The target was a ketosteroid isomerase-related protein from Leptospira.

Target sequence: MKSATEITKEFYEAFQKKDATKMGTLYSDSVIFNDPVFTNLNATEVRGMWQMLISRGKDLELKFGEIQSEGDTGKVTWEAYYTFSKTGKKVHNVIQAELVCKDGKIVKHTDQFGFYRWSRQALGLPGLLFGFLPFLKNKIRTEARKGLDLYLKRQK

Starting nanobody, numbered sequentially along the chain: QVQLVESGGGLVQAGGSLRLSCTASGRAQFLMWFAWFRQAPGKERDRVSAITVGAREFWYHDSVKGRFTISRDNAKNTVYLQMNSLKPEDTAVYYCAAMADTANTNVFREAYWGQGTQVTVSS

Predicted structure:
């Protein structure tokens, strides 16, 4: 049975190669995913989310650091460099990931990053002035979810 | 275009009160929330408080909670900051900021910034 370290490494190596299919195979069908933008994504939704982000991330570059394990949880800091498509602005995001593994699959995936730091880069002046406010974060979450739902609909 | 004009600043003794106003004019009907920032001498601008359209949600920096109250008069397109129990460290230029929400893909591009009003709190 693959360890949490091995699963985590395979996930981010696949991500570096932009292999969304391989990333998707590492999830359990019962997985729940969360980050500051997307909440409570199920297996279909999180698999689609990575496909969408990779397909739209023309200049995406990804780096990840040393993988640490604590029991069945893999932990890693990873960084993304890309152009945010909605504004054309350059982003360098720094993400702390926790992947809880069971029976050789990811059953819970939680990403954390500084939403204000991200919003200042991605949104420009509106992000600088208002990116720390819960209602701006909620609006971004609502719009991002609409975009994912549309992407998933078109896949069918 | 939107213009934001702050008023109500001035000199006040520690422990005193001031009420700041920020009036929006022009295409103000698309504004979705307002915020107050302040810039103390030698420091960067920092967040003070914010309020949504309809006054359903507000936010306060920890340093002003319990002393400052943000409010809005929708009929006048005006946002207020009631500042009570003022301290010398509240001395700053106070700026009003606002952000528009449009129904298109550029929803996060229209933000506006006022010229500021000076608040000086003497010890």
């Amino acid at each position: 049975m693959k360890s949490a370290t091995e699963i985590t490494k395979e996930f981010y190596e696949a991500f570096q190669k932009k292999d969304a299919t391989k990333m998707g195979t590492l999830y359990s069908d019962s997985v729940i995913f969360n980050d500051p933008v997307f909440t409570n994504l199920n297996a279909t939704e999180v698999r689609g989310m990575w496909q969408m982000l990779i397909s739209r991330g023309k200049d995406l570059e990804l780096k990840f650091g040393e993988i640490q394990s604590e029991g069945d949880t893999g932990k890693v800091t990873w960084e993304a460099y890309y152009t945010f498509s909605k504004t054309g602005k350059k982003v360098h995001n720094v993400i702390q990931a926790e992947l809880v593994c069971k029976d050789g699959k990811i059953v819970k995936h939680t990403d954390q990053f500084g939403f204000y730091r991200w919003s200042r880069q991605a949104l420009g002046l509106p992000g600088l002035l208002f990116g720390f406010l819960p209602f701006l974060k909620n609006k971004i979450r609502t719009e991002a979810r609409k975009g994912l739902d549309l992407y998933l609909k078109r896949q069918k | 275009q939107v213009q934001l004009v702050e008023s109500g600043g001035g000199l006040v003794q520690a422990g005193g009160s001031l009420r700041l106003s920020c009036t929006a004019s022009g295409r103000a009907q698309f504004l979705m929330w307002f915020a107050w920032f302040r810039q103390a001498p030698g420091k960067e601008r920092d967040r003070v408080s914010a309020i949504t359209v309809g006054a359903r949600e507000f936010w306060y920096h920890d340093s002003v909670k319990g002393r400052f109250t943000i409010s809005r008069d929708n009929a006048k397109n005006t946002v207020y900051l009631q500042m009570n129990s003022l301290k010398p460290e509240d001395t700053a230029v106070y700026y009003c900021a606002a952000m528009a929400d449009t129904a298109n893909t550029n929803v996060f591009r229209e933000a506006y910034w006022g010229q500021g009003t000076q608040v000086t709190v003497s010890s």

Every structure and outcome here was predicted by computation, and none was measured.

## Step 1

We began with Thr105→Gly + Asn106→Glu in CDR3 of a binder that could not be placed reliably on the target. This variant was predicted to bind more strongly than the start and became the incumbent, the design to beat. Neither new residue made a consistent contact, so any benefit may have come through loop shape.

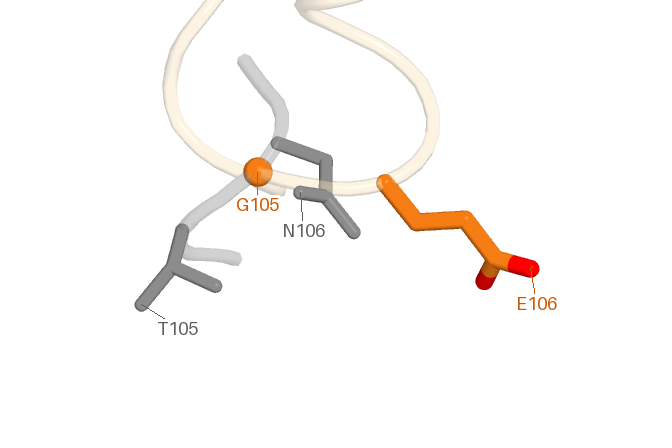
Thr105→Gly + Asn106→Glu, with old side chains gray and new ones orange; target residues, blue in other close-ups, are too distant to appear. In every panel, a dashed line is a polar contact in that particular model; the description keeps to bonds found in a majority of the models.

## Step 2

Trp59→His + Phe108→Gly replaced two aromatics: Trp59 in CDR2 lay against target Phe132 and Leu133, and Phe108 in CDR3 against target Leu123. With these mutations, the nanobody became a weaker binder in the prediction. Its placement turned uncertain, plausibly because it had given up hydrophobic surface.

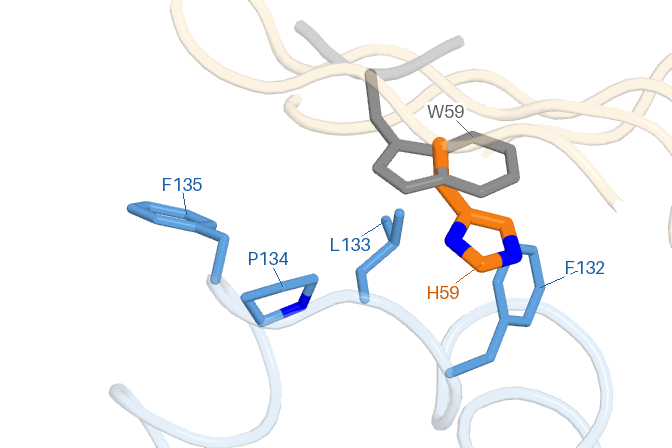
Trp59→His beside target Phe132, Leu133, Pro134 and Phe135.

## Step 3

Next came Phe108→Thr + Tyr112→Phe in CDR3, where Phe108 met target Leu123 and Tyr112 grazed target Leu129. The variant's predicted affinity decreased. No dependable arrangement emerged, and either the lost ring or the lost hydroxyl could have mattered.

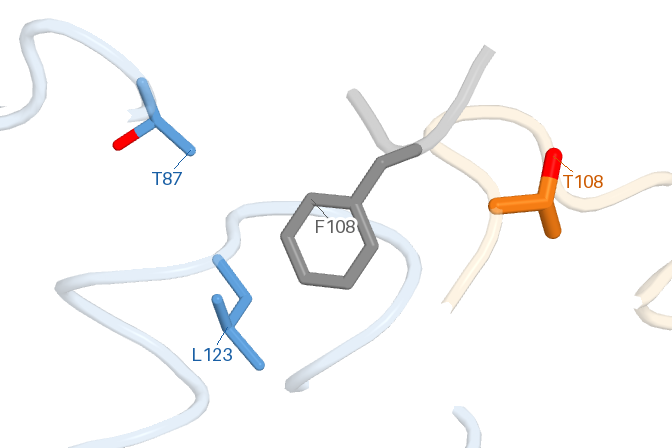
Phe108→Thr with target Thr87 and Leu123.

## Step 4

Glu110→Lys + Ala111→Val changed CDR3 neighbours. Glu110 had no regular partner, while Ala111 rested against target Leu125 and Pro126. The variant was expected to lose affinity. It could not be positioned with confidence; branched valine may have crowded the target helix, though the charge reversal could also have contributed.

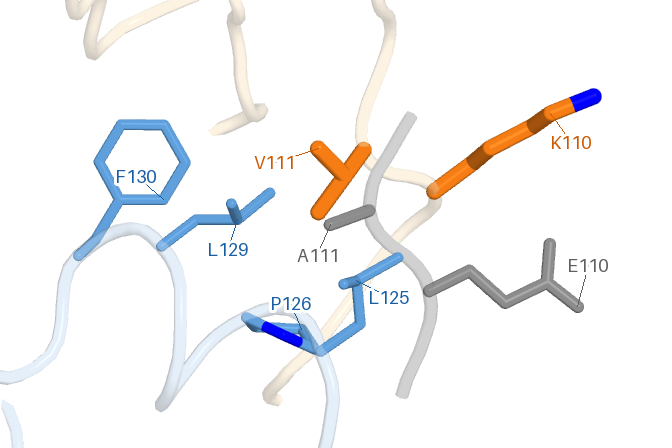
Glu110→Lys + Ala111→Val near target Leu125, Pro126, Leu129 and Phe130.

## Step 5

Asp101→Thr + Tyr112→Ile altered the CDR3 aspartate that formed a salt bridge with target Lys139, and the tyrosine that brushed target Leu129. The pair was predicted to be detrimental to binding. The new contacts were unresolved, but removing the charge opposite the lysine was a plausible cost.

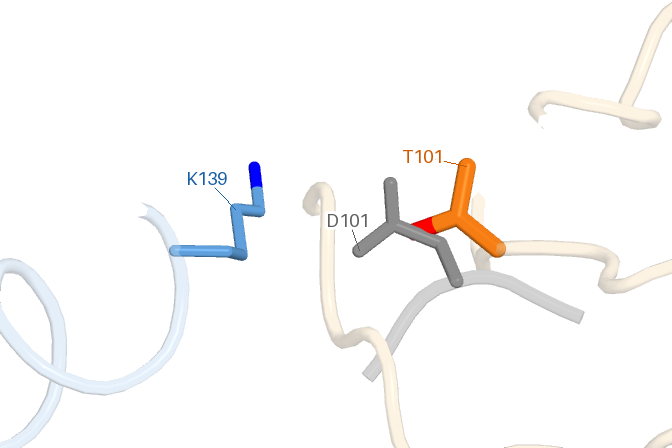
Asp101→Thr beside target Lys139.

## Step 6

Phe108→Leu + Ala111→Pro was evaluated next, at positions touching target Leu123 and target Leu125 and Pro126, respectively. This binder was modelled as binding far more weakly than the incumbent. It had no clear placement. Proline restricts the backbone and lacks an amide hydrogen, so it may have distorted CDR3.

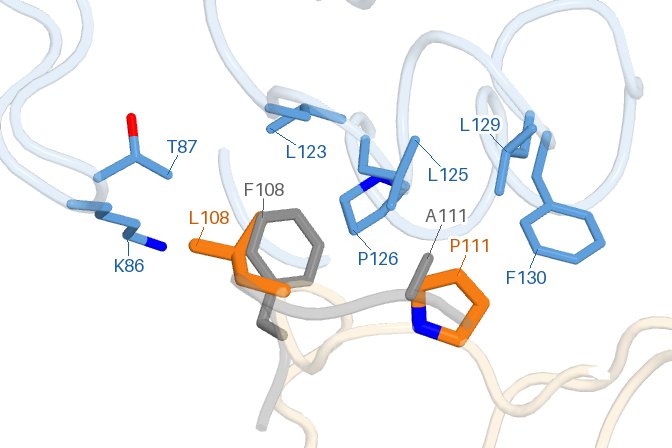
Phe108→Leu + Ala111→Pro among target residues including Leu123, Leu125 and Pro126.

## Step 7

Met99→Ala + Phe108→Ile changed the CDR3 methionine lying across target Pro126 and Phe130, and the ring beside target Leu123. The nanobody became neither a clearly tighter nor a clearly weaker binder in the model, so the incumbent stayed.

Ala99 kept target Phe130, while Ile108 reached target Pro126, Phe130 and Leu136. The binder's Gly105 backbone hydrogen-bonded to target Lys139, and its Val107 met target Ile140. These contacts may have compensated for the shortened methionine.

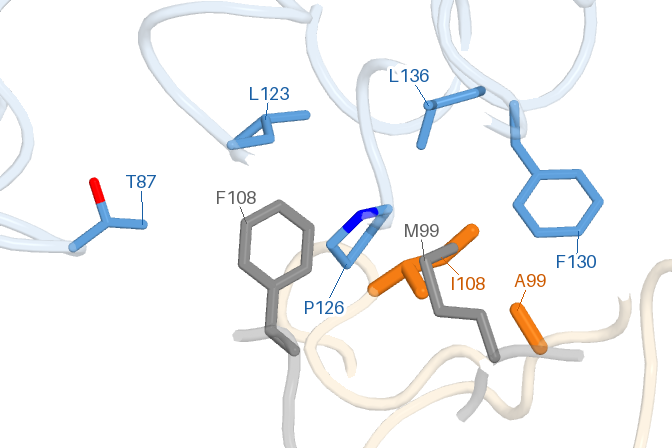
Met99→Ala + Phe108→Ile with target Leu123, Pro126, Phe130 and Leu136.

## Step 8

In Trp59→Lys + Ala98→Tyr, the tryptophan had covered target Phe132 and Leu133, and the CDR3 alanine had just reached target Phe130. Computed affinity decreased sharply. The complex was poorly defined; lysine probably suited the hydrophobic loop badly, and tyrosine may have lacked room.

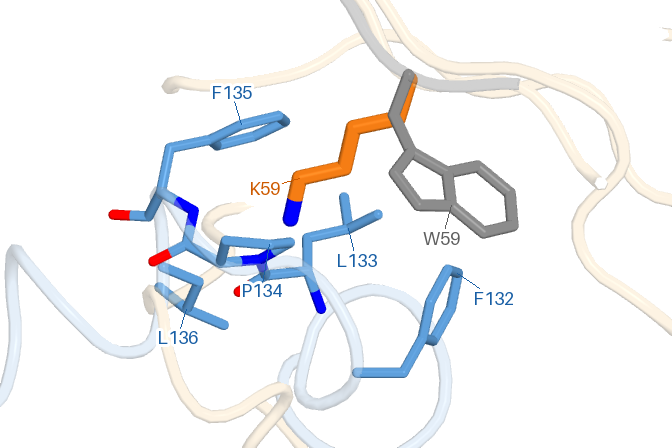
Trp59→Lys, laid onto the earlier design's pose, with target Phe132 through Leu136.

## Step 9

Asp101→Glu + Ala111→Pro lengthened the acid paired with target Lys139 and replaced the alanine against target Leu125 and Pro126. The variant was predicted to lose affinity. Its position was unreliable. Proline was again a suspect, although glutamate could have kept the charge while spoiling the salt bridge's geometry.

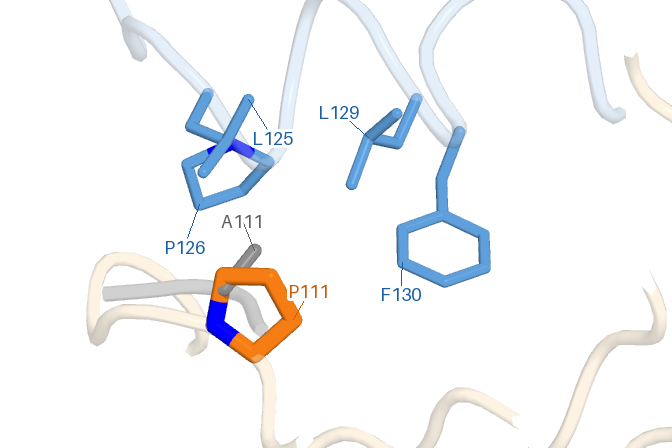
Ala111→Pro near target Leu125, Pro126, Leu129 and Phe130.

## Step 10

Trp33→Phe + Val107→Ile involved a CDR1 tryptophan touching target Phe130, Phe135, Leu136 and Lys139, and a CDR3 valine without a stable contact. The pair was predicted to be highly beneficial and gave us a new incumbent.

Phe33 kept the hydrophobic partners and released the lysine, which binder Met32 now touched. Binder Ile107, Met99 and Phe108 gained target Glu143, Leu136 and Ile140, respectively, while binder Ala97 lost target Leu129. The smaller ring may have let the surfaces settle together, but neither mutation was tested alone.

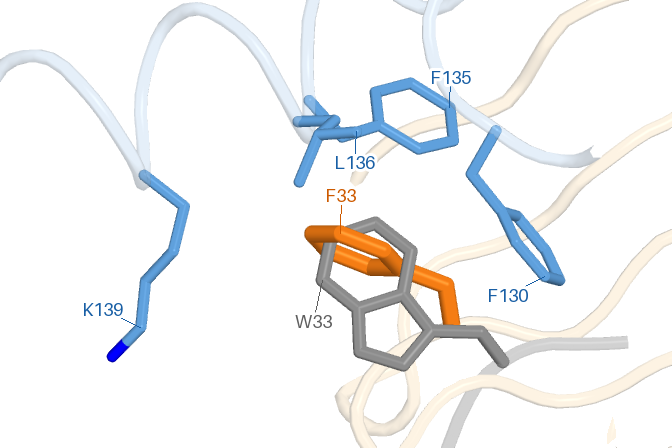
Trp33→Phe with target Phe130, Phe135, Leu136 and Lys139.

## Step 11

Glu57→Lys + Phe108→Ile followed. Glu57 in CDR2 leaned on target Phe135, and Phe108 by now touched target Leu123, Leu136, Lys139, Ile140 and Glu143. This binder was predicted to bind more strongly than the incumbent and replaced it.

Lys57 retained target Phe135, but Ile108 had no lasting contact. Binder Arg109 gained target Pro126, and like charges drew close: binder Asp101 to target Glu143, and Arg109 to target Lys139. These contacts did not readily explain the gain.

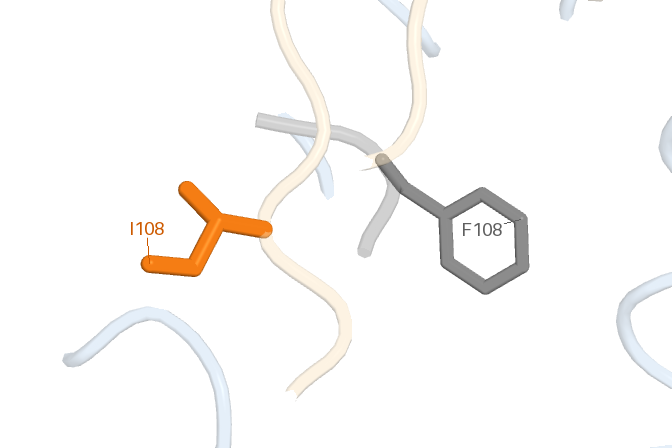
Phe108→Ile, with the old binder laid onto the new pose and no target residue near enough to draw.

## Step 12

Phe33→Leu + Ala50→Pro changed the ring against target Phe130, Phe135 and Leu136, and a CDR2 alanine against target Leu133. Once they were introduced, the modelled binder became much weaker.

The pose shifted. Leu33 kept only target Phe130, Pro50 met target Phe132, and binder Trp113 reached target Leu125. Binder Lys57 and Trp59 lost target Phe135 and Leu133, respectively. Leucine may have underfilled its site, or proline may have deformed the backbone.

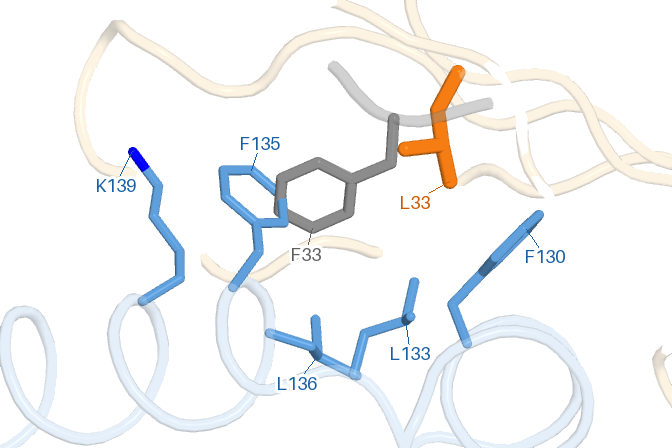
Phe33→Leu among target Phe130, Leu133, Phe135, Leu136 and Lys139.

## Step 13

Phe33→Arg + Asp101→Leu replaced that same ring and the aspartate bridging to target Lys139 near target Glu143. Predicted affinity fell steeply. No trustworthy pose remained, consistent with putting a charge into a hydrophobic patch while removing a salt bridge.

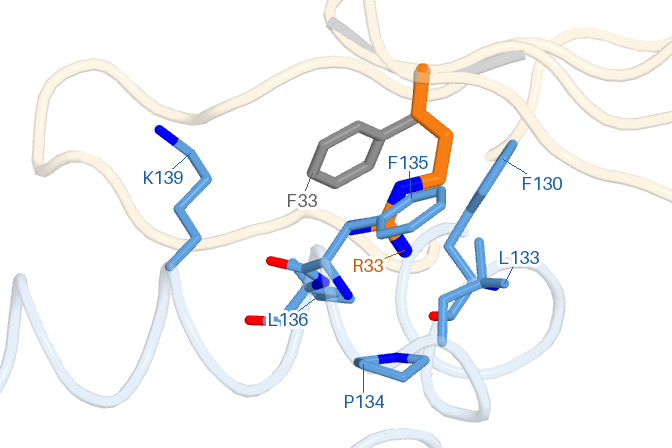
Phe33→Arg, laid onto the earlier design's pose, near target Phe130, Phe135, Leu136 and Lys139.

## Step 14

With Phe34→Thr + Ala55→Gly, we came to a CDR1 ring that only skimmed target Phe130 and a CDR2 alanine with no persistent partner. The variant was expected to lose affinity. Neither replacement engaged the target consistently, so the contacts explained little; the loops may have lost internal support.

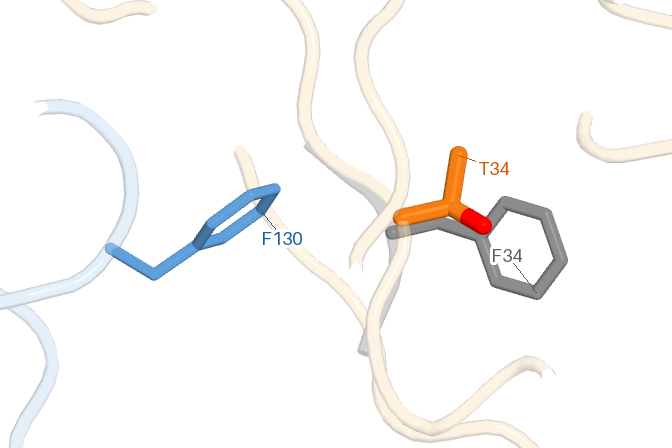
Phe34→Thr beside target Phe130.

## Step 15

Phe58→Val + Ala97→Leu changed a CDR2 residue lightly touching target Phe135 and a CDR3 alanine set against target Phe130. The combination was predicted to be very detrimental. The binding geometry was uncertain, but leucine may have occupied space that the target's Phe130 needed.

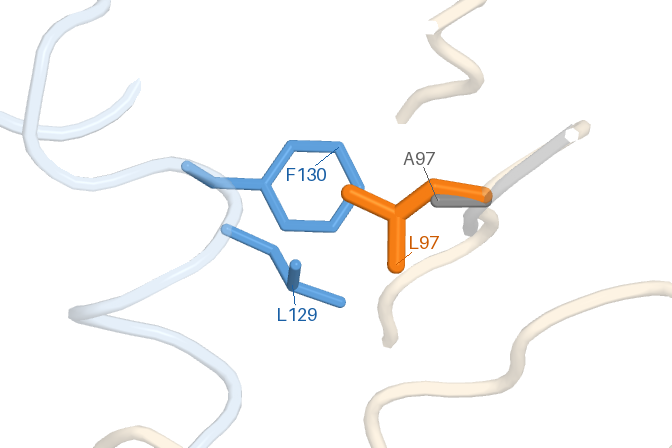
Ala97→Leu, laid onto the earlier design's pose, with target Leu129 and Phe130.

## Step 16

Phe33→Tyr + Phe58→Gln added a hydroxyl to the ring against target Phe130, Phe135 and Leu136, and replaced the ring grazing target Phe135. This binder was computed to bind far more weakly than the incumbent.

Tyr33 retained only target Phe130, and Gln58 had no regular contact. Binder Ile107 lost target Glu143, and binder Arg109 lost target Pro126. The hydroxyl may have been hard to accommodate among nonpolar side chains.

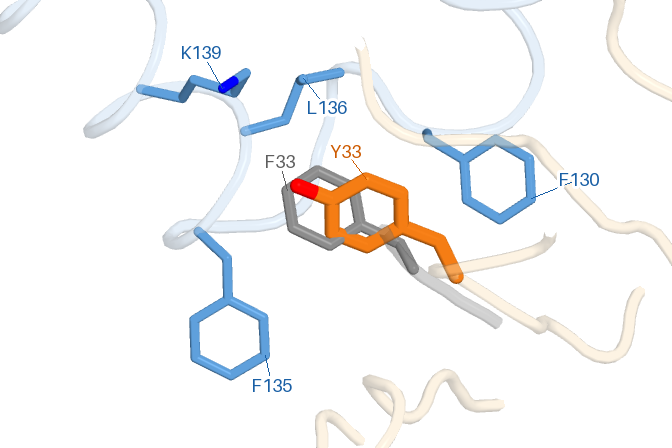
Phe33→Tyr with target Phe130, Phe135, Leu136 and Lys139.

## Step 17

Ala35→Pro + Met99→Phe altered CDR1 and CDR3 residues that both touched target Phe130; the methionine also reached target Pro126 and Leu136. The nanobody became a far weaker binder in the prediction. It found no convincing placement, perhaps because proline strained the backbone or the rigid ring fitted less well than flexible methionine.

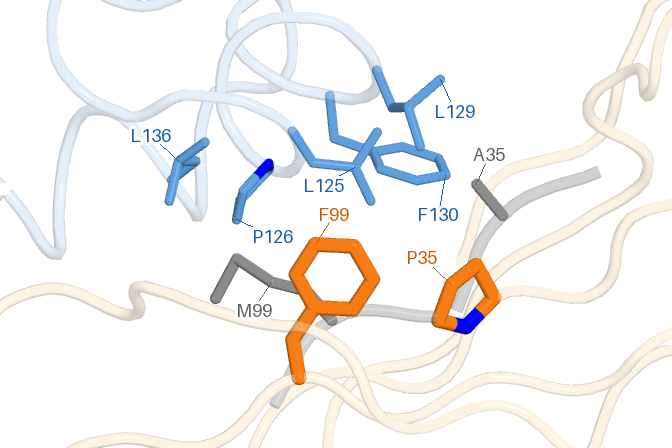
Ala35→Pro + Met99→Phe near target residues including Pro126, Phe130 and Leu136.

## Step 18

Met99→Ala + Ala103→Gly shortened the methionine spanning target Pro126, Phe130 and Leu136, and a CDR3 alanine with no stable partner. Predicted affinity decreased greatly.

Ala99 kept only target Phe130. Binder Glu106 formed a salt bridge with target Lys86, which binder Ile107 also touched, and binder Ile108 reached target Pro126. However, binder Phe37 and Ala97 lost target Phe132 and Phe130, respectively. Because Ala99 was tolerated in step 7, its cost probably depended on the surrounding sequence, or Gly103 contributed.

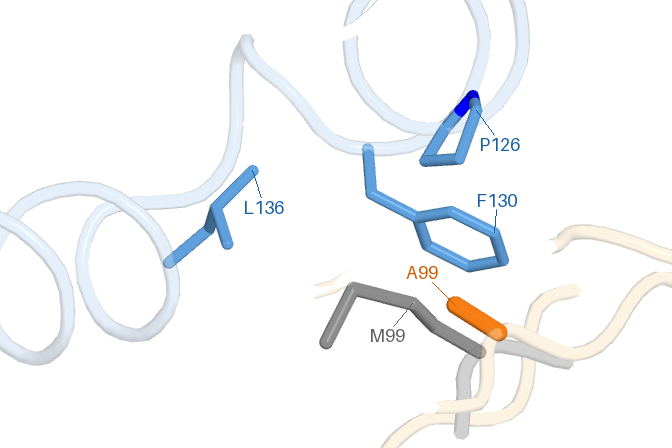
Met99→Ala with target Pro126, Phe130 and Leu136.

## What the predictions favored

The best design came from step 11 and was predicted to bind far better than the start. It carried Trp33→Phe + Glu57→Lys + Thr105→Gly + Asn106→Glu + Val107→Ile + Phe108→Ile.

Final sequence: QVQLVESGGGLVQAGGSLRLSCTASGRAQFLMFFAWFRQAPGKERDRVSAITVGARKFWYHDSVKGRFTISRDNAKNTVYLQMNSLKPEDTAVYYCAAMADTANGEIIREAYWGQGTQVTVSS

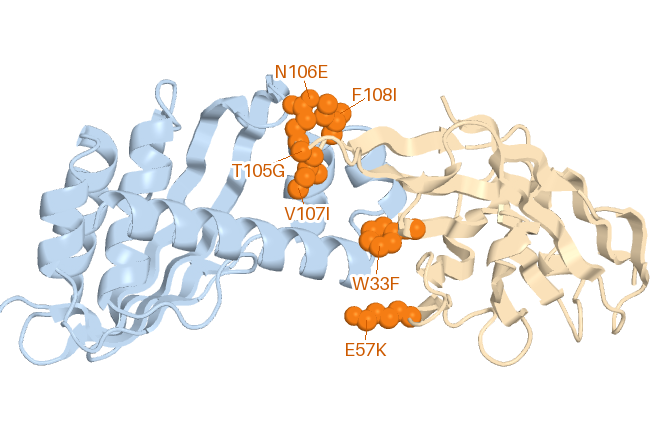
The whole final complex, with the target pale blue, the binder pale orange and side chains differing from the start as orange spheres.

The predictions favored a closely fitted hydrophobic surface around the target's helical Phe130, Phe135 and Leu136 and its loop residues Phe132 and Leu133. On the binder, Phe33 and flexible Met99 covered the helical patch, with Thr52 and Lys57 alongside. Trp59, Ala50 and framework Phe37 and Arg47 met the loop. Small side chains suited binder positions 35 and 97, against target Phe130, and 111, against target Leu125 and Pro126. Binder Asp101 and Arg109 formed salt bridges with target Lys139 and Glu143, respectively, while position 108 did not need a ring.

Mutations came in pairs, so individual preferences remained inferences. With that caution, the predictions favored keeping phenylalanine at binder position 33, tryptophan at 59 and aspartate at 101. They favored avoiding charged or polar replacements at 33 and 59, extra bulk at 97, 98 and 111, and proline at 35, 50 and 111.